The target is an addiction module toxin of the RelE/StbE family.

Target sequence: MKYKVIIRQKAEKQLNKLDDSMKLKIMRYIKQNLNNTDNPKKFGKALRYNLKGFWRYRVENYRIIAKIEKDKLVILIVQIDKRDKIYI

Starting nanobody, numbered sequentially: QLQLVESGGGLVQAGGSMRLSCAASGFIDDAIMGWHRQAPGKQRELVAKIFLRLTKYDDSVKGRFTISRDNTKNTVYLQMNSLKVEDTAVYYCAALIFSGNRFRRYWGQGTQVTVSS

Backbone model:
């Protein structure tokens, strides 16, 4: 089963605020590693506690927060990875 | 190697409309796509760009021009309304992609737009 990436509006806006080089690197990562994958967990870390059910992926100093659904990987957040709180 | 081919240019009277198309030879969904123009004796300048569903426009065309994309056809469009003589230029399609761990910019051959008064 292959998973299709869906980028939610908040994540699209966050991507659009990045400089062109960083937004393209993040999109390449998504295309190469996440979109159409049969193993959406392979490069990710399952989050715990109040974020149970969400997954984190890293690209340089940025993180991608996603939820794995039926046949989709839904990207919810793209932000600088400062190890601070994540608000869904 | 991504190829970009513009079409739809030509002669139009001021106040008229024209739609430019840019057909890409490959997948462009994750690219920054844009239209640039170069008037005689001037430098090539950004007109509009699109990344995912979000667009940005030069102030001189805002409200008159609309960039859009059709991912099923790997095609980007520029709808130009309320054309002015000042819009006369060669219009170039551009793509910026990150591929093979390198940033690559591709240009089309350009299409002439001439607005007569």
């Amino acid at each position: 089963m292959k998973y299709k990436v869906i980028i939610r509006q908040k994540a699209e806006k966050q991507l659009n605020k990045l400089d062109d080089s960083m937004k393209l690197k993040i999109m390449r990562y998504i295309k190469q590693n996440l979109n159409n994958t049969d193993n959406p967990k392979k490069f990710g870390k399952a989050l715990r506690y109040n974020l149970k059910g969400f997954w984190r992926y890293r690209v340089e100093n940025y993180r991608i927060i996603a939820k794995i659904e039926k046949d989709k990987l839904v990207i919810l957040i793209v932000q600088i990875d400062k190890r601070d709180k994540i608000y869904i | 190697q991504l190829q970009l081919v513009e079409s739809g240019g030509g002669l139009v009277q001021a106040g008229g409309s024209m739609r430019l198309s840019c057909a890409a030879s490959g997948f462009i969904d994750d690219a920054i796509m844009g239209w640039h123009r170069q008037a005689p004796g001037k430098q090539r300048e950004l007109v509009a760009k699109i990344f995912l569903r979000l667009t940005k426009y030069d102030d001189s065309v805002k409200g008159r021009f609309t960039i859009s994309r059709d991912n099923t056809k790997n095609t980007v469009y520029l709808q130009m309304n309320s054309l002015k003589v000042e819009d006369t230029a060669v219009y170039y399609c551009a793509a910026l992609i990150f591929s093979g761990n390198r940033f690559r910019r591709y240009w089309g051959q350009g299409t002439q737009v001439t607005v007569s008064s």

All structures and binding effects described here are computed predictions, not measurements.

## Round 1: positions 30 and 98

With p.Asp30Glu + p.Phe98Tyr, predicted binding improves over the starting design. In the binder's CDR1, Asp30 forms a salt bridge only with target Lys31, whereas the longer Glu30 pairs with Arg28 too. In CDR3, Tyr98 lies against target Leu24, Lys25 and Arg28 like the phenylalanine, though a backbone hydrogen bond to Arg28 goes. Binder Phe51 also picks up target Leu24. The extra salt bridge may help, but neither mutation is tested alone. Both enter the baseline.

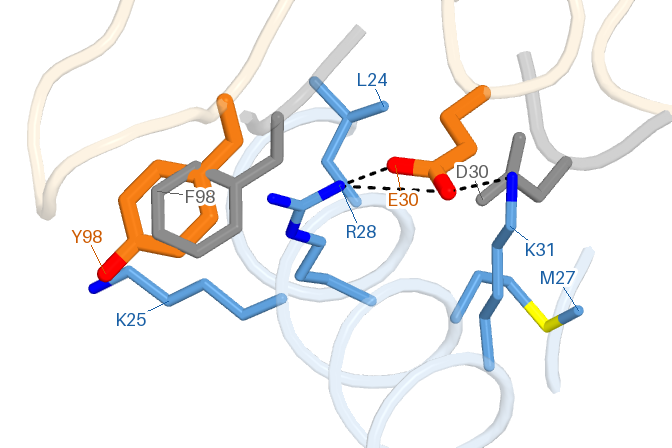
The p.Asp30Glu + p.Phe98Tyr sites, with old side chains gray, new ones orange, and target Leu24, Lys25, Met27, Arg28 and Lys31 blue. In every panel, a dashed line is a polar contact in that particular model; the discussion ignores those that don't recur across predictions.

## Round 2: positions 30 and 51

The p.Glu30Asp + p.Phe51Gly variant's predicted affinity decreases. Phe51, in CDR2, rests on target Lys23, Leu24 and Met27, and glycine keeps no lasting contact. The binder shifts, its Leu52 leaving target Met27 and its Tyr98 leaving target Arg28. Asp30 holds both salt bridges here, so the missing ring is the likelier cause.

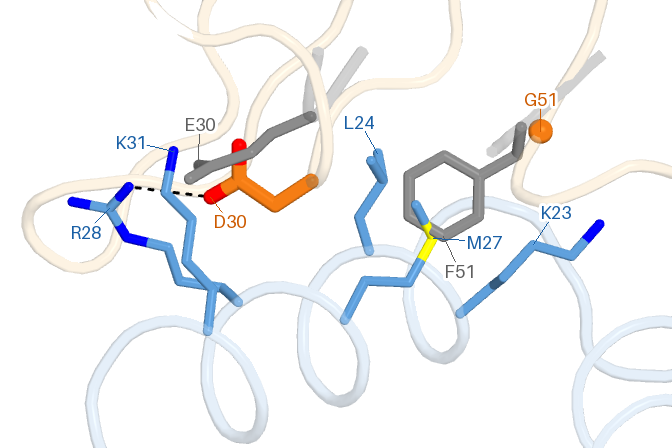
The p.Glu30Asp + p.Phe51Gly sites with target Lys23, Leu24, Met27, Arg28 and Lys31.

## Round 3: positions 32 and 55

The affinity of p.Ile32Phe + p.Thr55Ser is estimated to be far below the baseline's. Binder Ile32 sits against target Asp20 and Leu24, while Thr55 only grazes target Asn16. The variant cannot be placed reliably, so its contacts are unknown, but crowding by a ring at 32 seems more plausible than harm from losing a peripheral methyl.

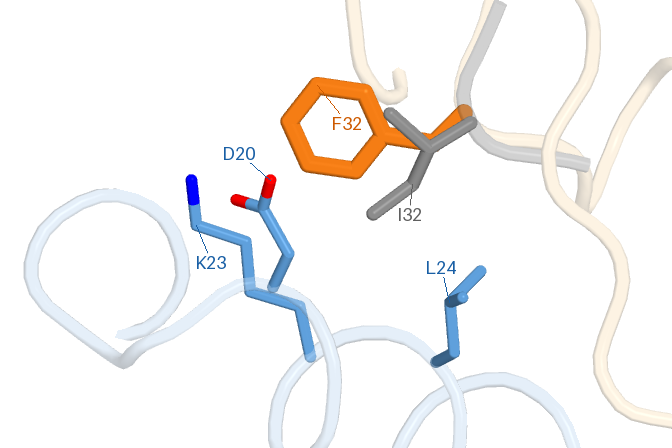
The p.Ile32Phe site with target Asp20, Lys23 and Leu24.

## Round 4: positions 51 and 52

For p.Phe51Glu + p.Leu52Glu, the prediction is a large impairment. In the baseline, both binder residues touch target Met27, and Phe51 also covers target Lys23 and Leu24. No dependable binding mode emerges for the variant, presumably because two carboxylates are costly to bury against largely nonpolar atoms.

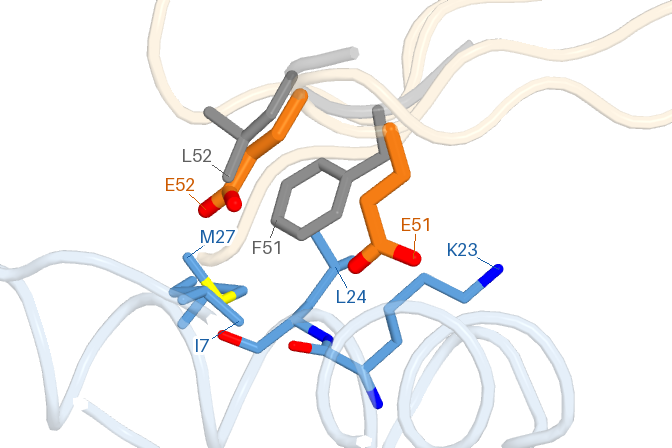
The p.Phe51Glu + p.Leu52Glu variant laid onto the baseline pose, with target Ile7, Lys23, Leu24 and Met27.

## Round 5: positions 32 and 54

With p.Ile32Asn + p.Leu54Val, modelled binding suffers badly. Asparagine puts a polar amide where isoleucine meets target Asp20 and Leu24, and valine shortens the CDR2 side chain resting on target Glu12. Either could weaken the packing, and the modelled complex is too uncertain to say which.

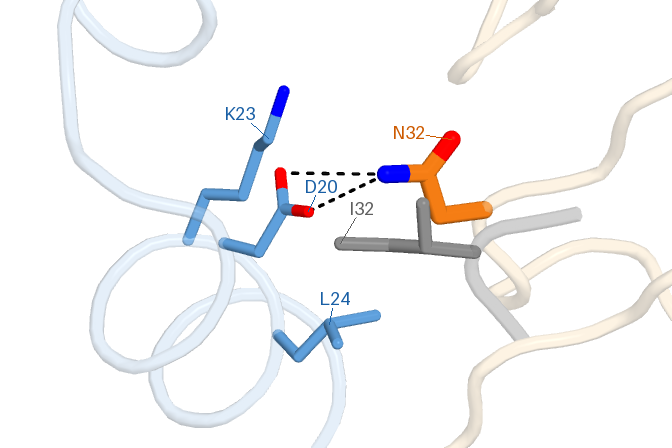
The p.Ile32Asn site with target Asp20, Lys23 and Leu24.

## Round 6: positions 32 and 98

The p.Ile32Met + p.Tyr98Lys variant's computed affinity falls sharply, and its position on the target is unresolved. Lysine brings a positive charge to where the tyrosine lies along target Leu24, Lys25 and Arg28, so repulsion is a reasonable guess. Flexible methionine may also fit target Asp20 and Leu24 less well than branched isoleucine.

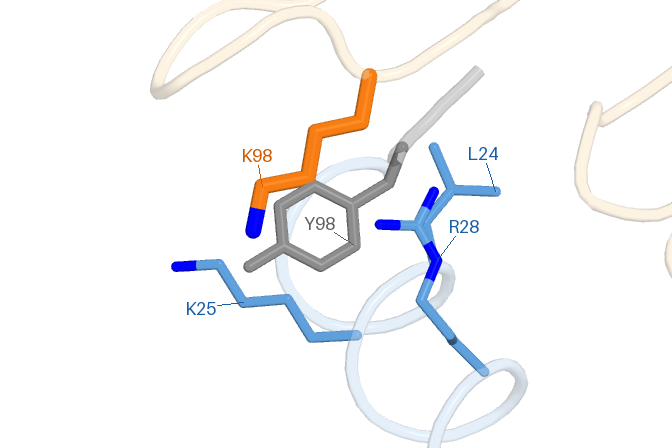
The p.Tyr98Lys site with target Leu24, Lys25 and Arg28.

## Round 7: positions 30 and 98

The affinity of p.Glu30Asp + p.Tyr98Ile is estimated to be lower than the baseline's. Binder Asp30 keeps its salt bridge to target Lys31 but loses Arg28. Ile98 touches the same target residues as tyrosine, with a smaller side chain. Binder Leu96 gains contact with target Asp20, and binder Gly100 makes a backbone hydrogen bond to target Arg28, but these apparently do not offset the shorter acid, the lost ring, or both.

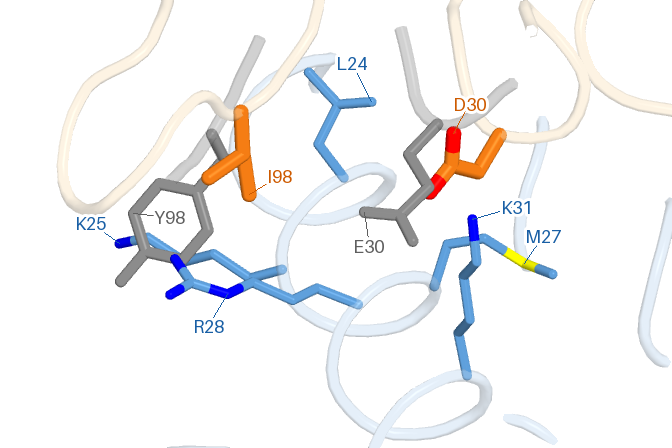
The p.Glu30Asp + p.Tyr98Ile sites with target Leu24, Lys25, Met27, Arg28 and Lys31.

## Round 8: positions 51 and 54

For p.Phe51Trp + p.Leu54Phe, the prediction is a large improvement. Binder Trp51 keeps target Lys23 and Met27, gives up Leu24, and adds Leu15 and Asn16. Where binder Leu54 touches only target Glu12, phenylalanine spreads across Glu12, Lys13 and Asn16. Flat rings can pack well on the carbon portions of polar side chains, which may explain the gain, though the two contributions are not separated. Both mutations join the baseline.

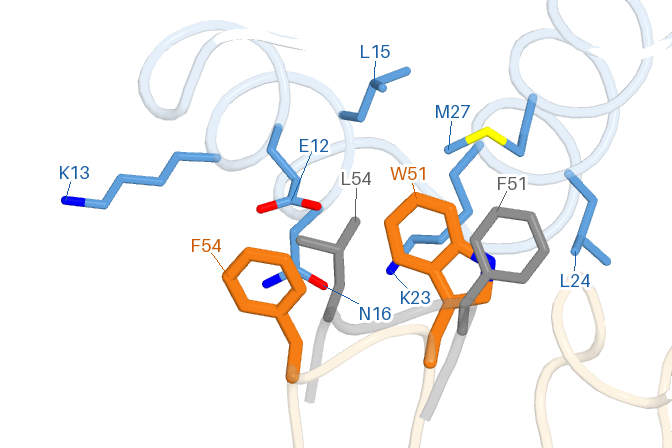
The p.Phe51Trp + p.Leu54Phe sites with target Glu12, Lys13, Leu15, Asn16, Lys23, Leu24 and Met27.

## Round 9: positions 51 and 54

With p.Trp51Asp + p.Phe54Tyr, predicted binding suffers heavily, and no trustworthy complex results. A small acid replaces the ring spanning target Leu15, Asn16, Lys23 and Met27. That probably matters more than adding a hydroxyl to the binder's ring at 54, although tyrosine cannot be cleared.

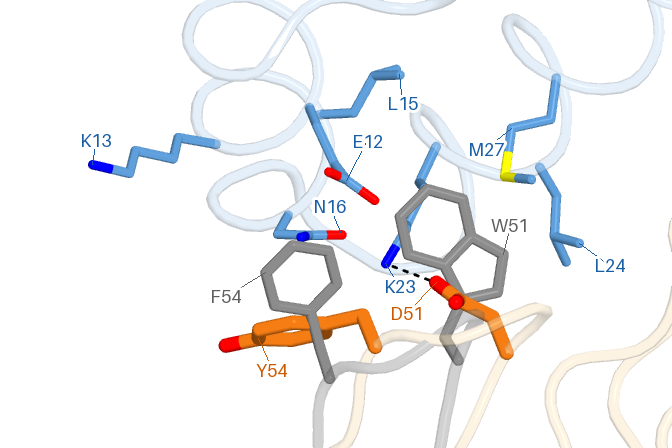
The p.Trp51Asp + p.Phe54Tyr sites with target Glu12, Lys13, Leu15, Asn16, Lys23 and Met27.

## Round 10: positions 32 and 53

The p.Ile32Tyr + p.Arg53Lys variant's expected affinity decreases. Binder Tyr32 makes new hydrogen bonds to target Asp20 and Lys23, and binder Lys53 preserves arginine's salt bridge to target Glu12. However, Trp51 loses target Asn16 and Phe54 loses target Lys13. Making room for tyrosine may disturb the binder's CDR2 packing more than the hydrogen bonds repay.

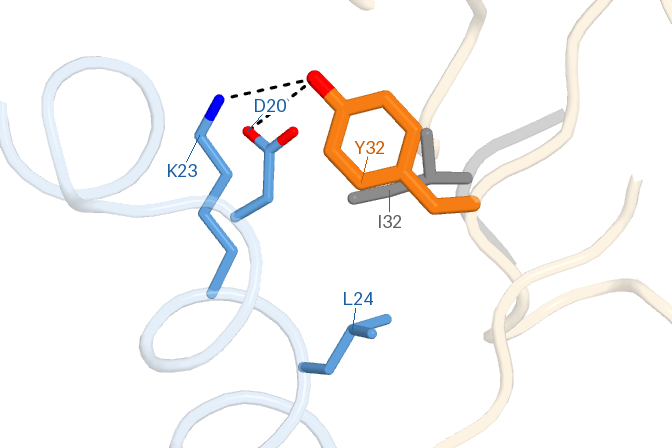
The p.Ile32Tyr site with target Asp20, Lys23 and Leu24.

## Round 11: positions 32 and 49

The affinity of p.Ile32Tyr + p.Lys49Asn is estimated to be far below the baseline's. Both original binder residues engage target Asp20, Ile32 through packing and Lys49 through a salt bridge that neutral asparagine cannot make. The variant has no reliable placement, but the steeper fall than in round 10 suggests that this charge pair matters.

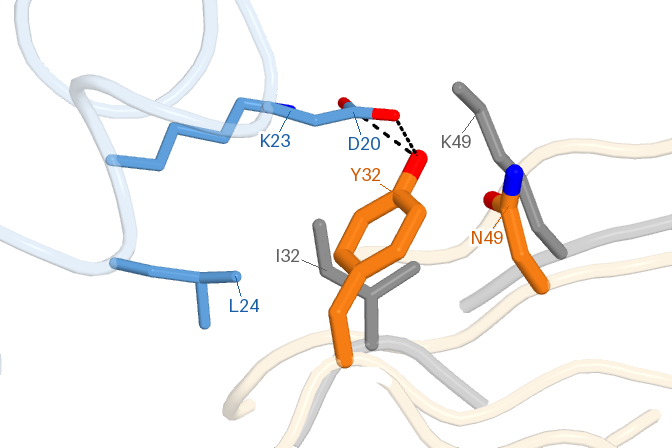
The p.Ile32Tyr + p.Lys49Asn sites with target Asp20, Lys23 and Leu24.

## Round 12: positions 30 and 96

For p.Glu30Tyr + p.Leu96Lys, the prediction is a probable wash. Binder Tyr30 gives up the salt bridge to target Arg28 and lies on target Met27, Ile30 and Lys31. In CDR3, Lys96 retains target Leu24 and adds a salt bridge to Asp20. Binder Phe27 gains target Lys31, while binder Ile32 loses target Lys23. Gains and losses seem to cancel, and neither mutation is kept.

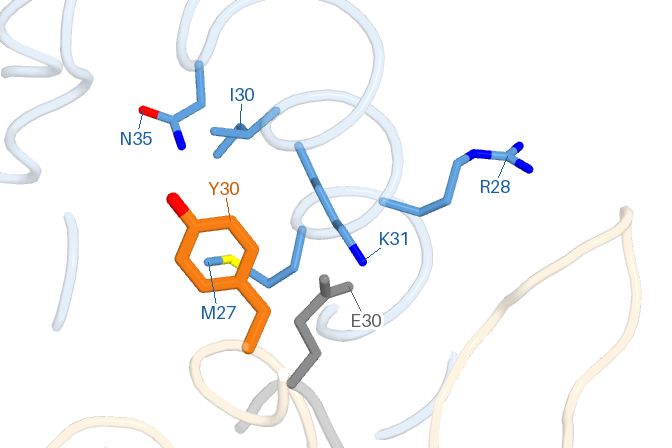
The p.Glu30Tyr site with target Met27, Arg28, Ile30, Lys31 and Asn35.

## Round 13: positions 32 and 54

With p.Ile32Tyr + p.Phe54Gly, computed binding suffers severely, leaving no convincing binding mode. Glycine removes the ring covering target Glu12, Lys13 and Asn16. Since Tyr32 also appears in the milder loss of round 10, the comparison points to binder Phe54 as an important contact.

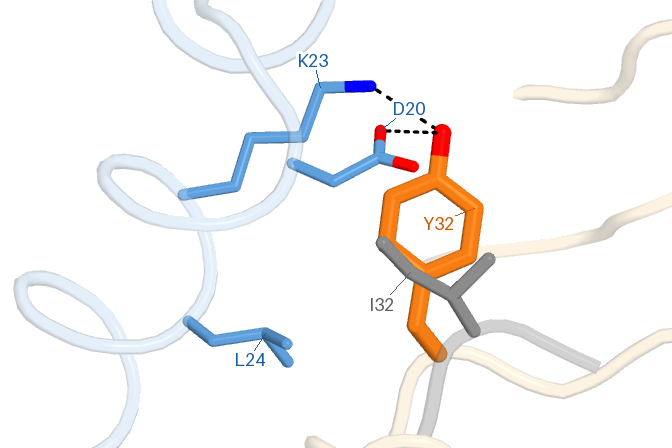
The p.Ile32Tyr site with target Asp20, Lys23 and Leu24.

## Round 14: positions 52 and 54

The p.Leu52Ala + p.Phe54Asp variant's predicted affinity drops. Binder Leu52 only brushes target Glu12 and Met27, and alanine makes no stable contact. Asp54 keeps target Asn16 and pairs with Lys23, but abandons Glu12 and Lys13. Binder Lys56 now sits near the like charge of target Lys23, while Ile32 loses that lysine and Trp51 loses target Asn16. The new salt bridge appears a poor trade for the packing.

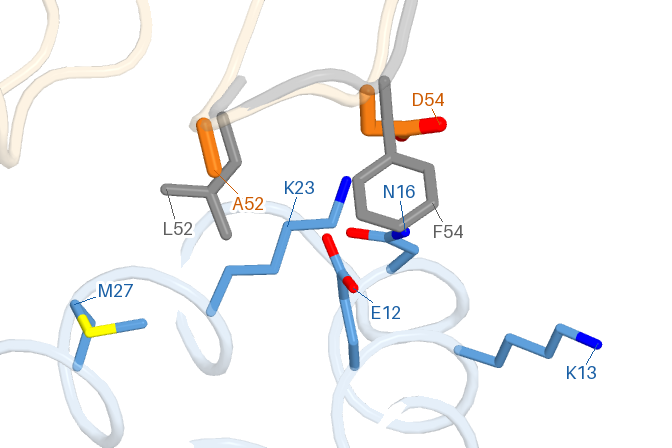
The p.Leu52Ala + p.Phe54Asp sites with target Glu12, Lys13, Asn16, Lys23 and Met27.

## Round 15: positions 51 and 53

The affinity of p.Trp51Gln + p.Arg53Lys is estimated to be much lower than the baseline's. Glutamine retains target Lys23 but not Leu15, Asn16 or Met27. Binder Ile32 also loses target Lys23, and Phe54 loses target Lys13. Lys53 still pairs with target Glu12, so the missing aromatic at 51 is the stronger suspect.

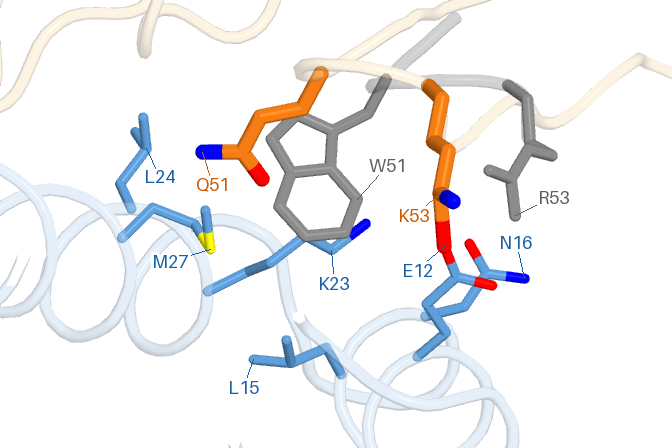
The p.Trp51Gln + p.Arg53Lys sites with target Glu12, Leu15, Asn16, Lys23, Leu24 and Met27.

## Round 16: positions 51 and 96

For p.Trp51Phe + p.Leu96Val, the prediction is an improvement. Binder Phe51 now reaches target Leu15, Asn16, Lys23 and Met27, so this footprint does not require tryptophan. Val96 touches target Leu24 just as leucine does, and Ile32 loses target Lys23. These contacts do not explain the gain. Both mutations pass into the baseline.

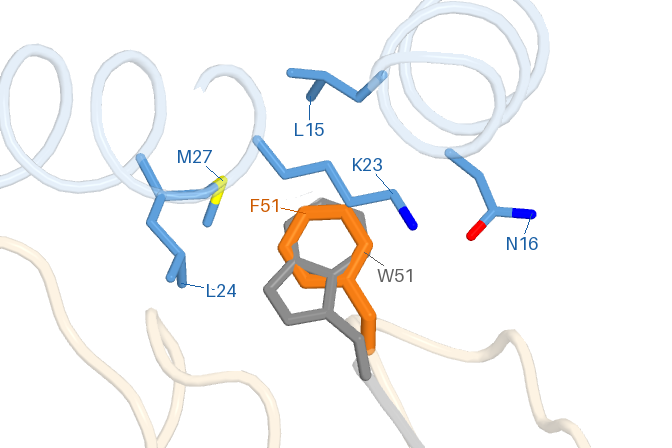
The p.Trp51Phe site with target Leu15, Asn16, Lys23, Leu24 and Met27.

## Round 17: positions 49 and 51

With p.Lys49Asn + p.Phe51Leu, predicted binding suffers greatly, and the complex cannot be modelled with confidence. Asparagine removes the charge facing target Asp20, while leucine offers less surface to the patch around target Leu15 and Met27. Asn49 also accompanies a large loss in round 11, so leucine's own share is uncertain.

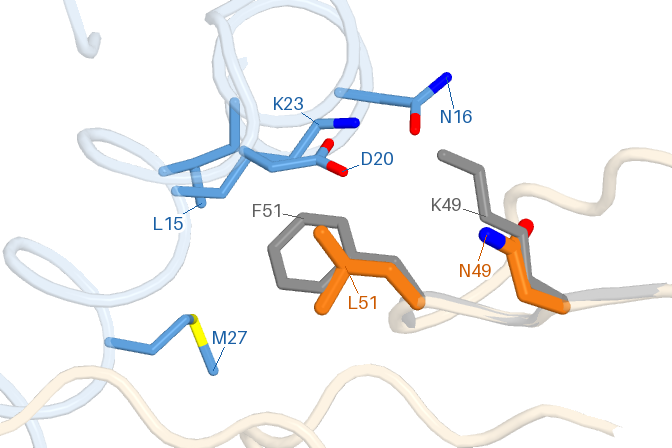
The p.Lys49Asn + p.Phe51Leu variant laid onto the baseline pose, with target Leu15, Asn16, Asp20, Lys23 and Met27.

## What the target wants

The best design is that of round 16, which differs from the start by p.Asp30Glu + p.Leu54Phe + p.Leu96Val + p.Phe98Tyr. It is predicted to bind far better than the start, through a confidently modelled interface.

Final sequence: QLQLVESGGGLVQAGGSMRLSCAASGFIDEAIMGWHRQAPGKQRELVAKIFLRFTKYDDSVKGRFTISRDNTKNTVYLQMNSLKVEDTAVYYCAAVIYSGNRFRRYWGQGTQVTVSS

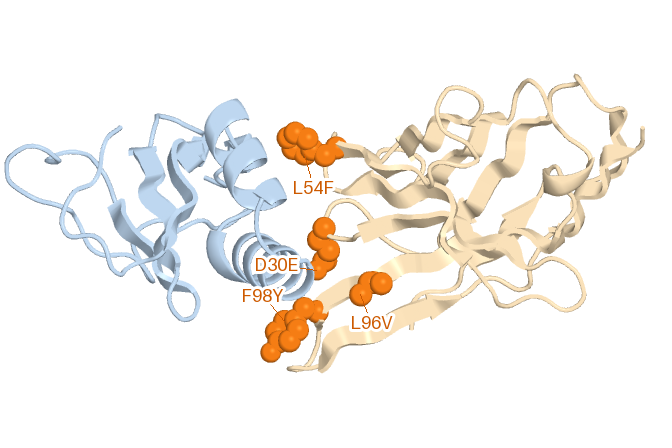
The final complex, with the target pale blue, the binder pale orange, and side chains that differ from the start as orange spheres.

On this helical surface, the predictions favor aromatic packing supported by complementary charges. Binder Phe51 covers target Leu15, Asn16, Lys23 and Met27, and binder Phe54 covers target Glu12, Lys13 and Asn16. Tryptophan also serves at 51. Around target Leu24, the favored arrangement is compact, branched side chains at binder positions 32 and 96, with the rings of Tyr98 and Phe103, the latter never varied. The preferred charges are glutamate at 30 for target Arg28 and Lys31, lysine at 49 for target Asp20, and arginine at 53 for target Glu12. Positions 30 and 96 allow some latitude, since tyrosine and lysine are tolerated there together.

The predictions argue against replacing binder Ile32, neutralizing Lys49, putting glycine or a polar, nonaromatic side chain at 51 or 54, and exchanging the ring at 98 for lysine or isoleucine. They also caution against trading packing for an extra hydrogen bond or salt bridge. Because the mutations all come in pairs, each single-position preference remains an inference.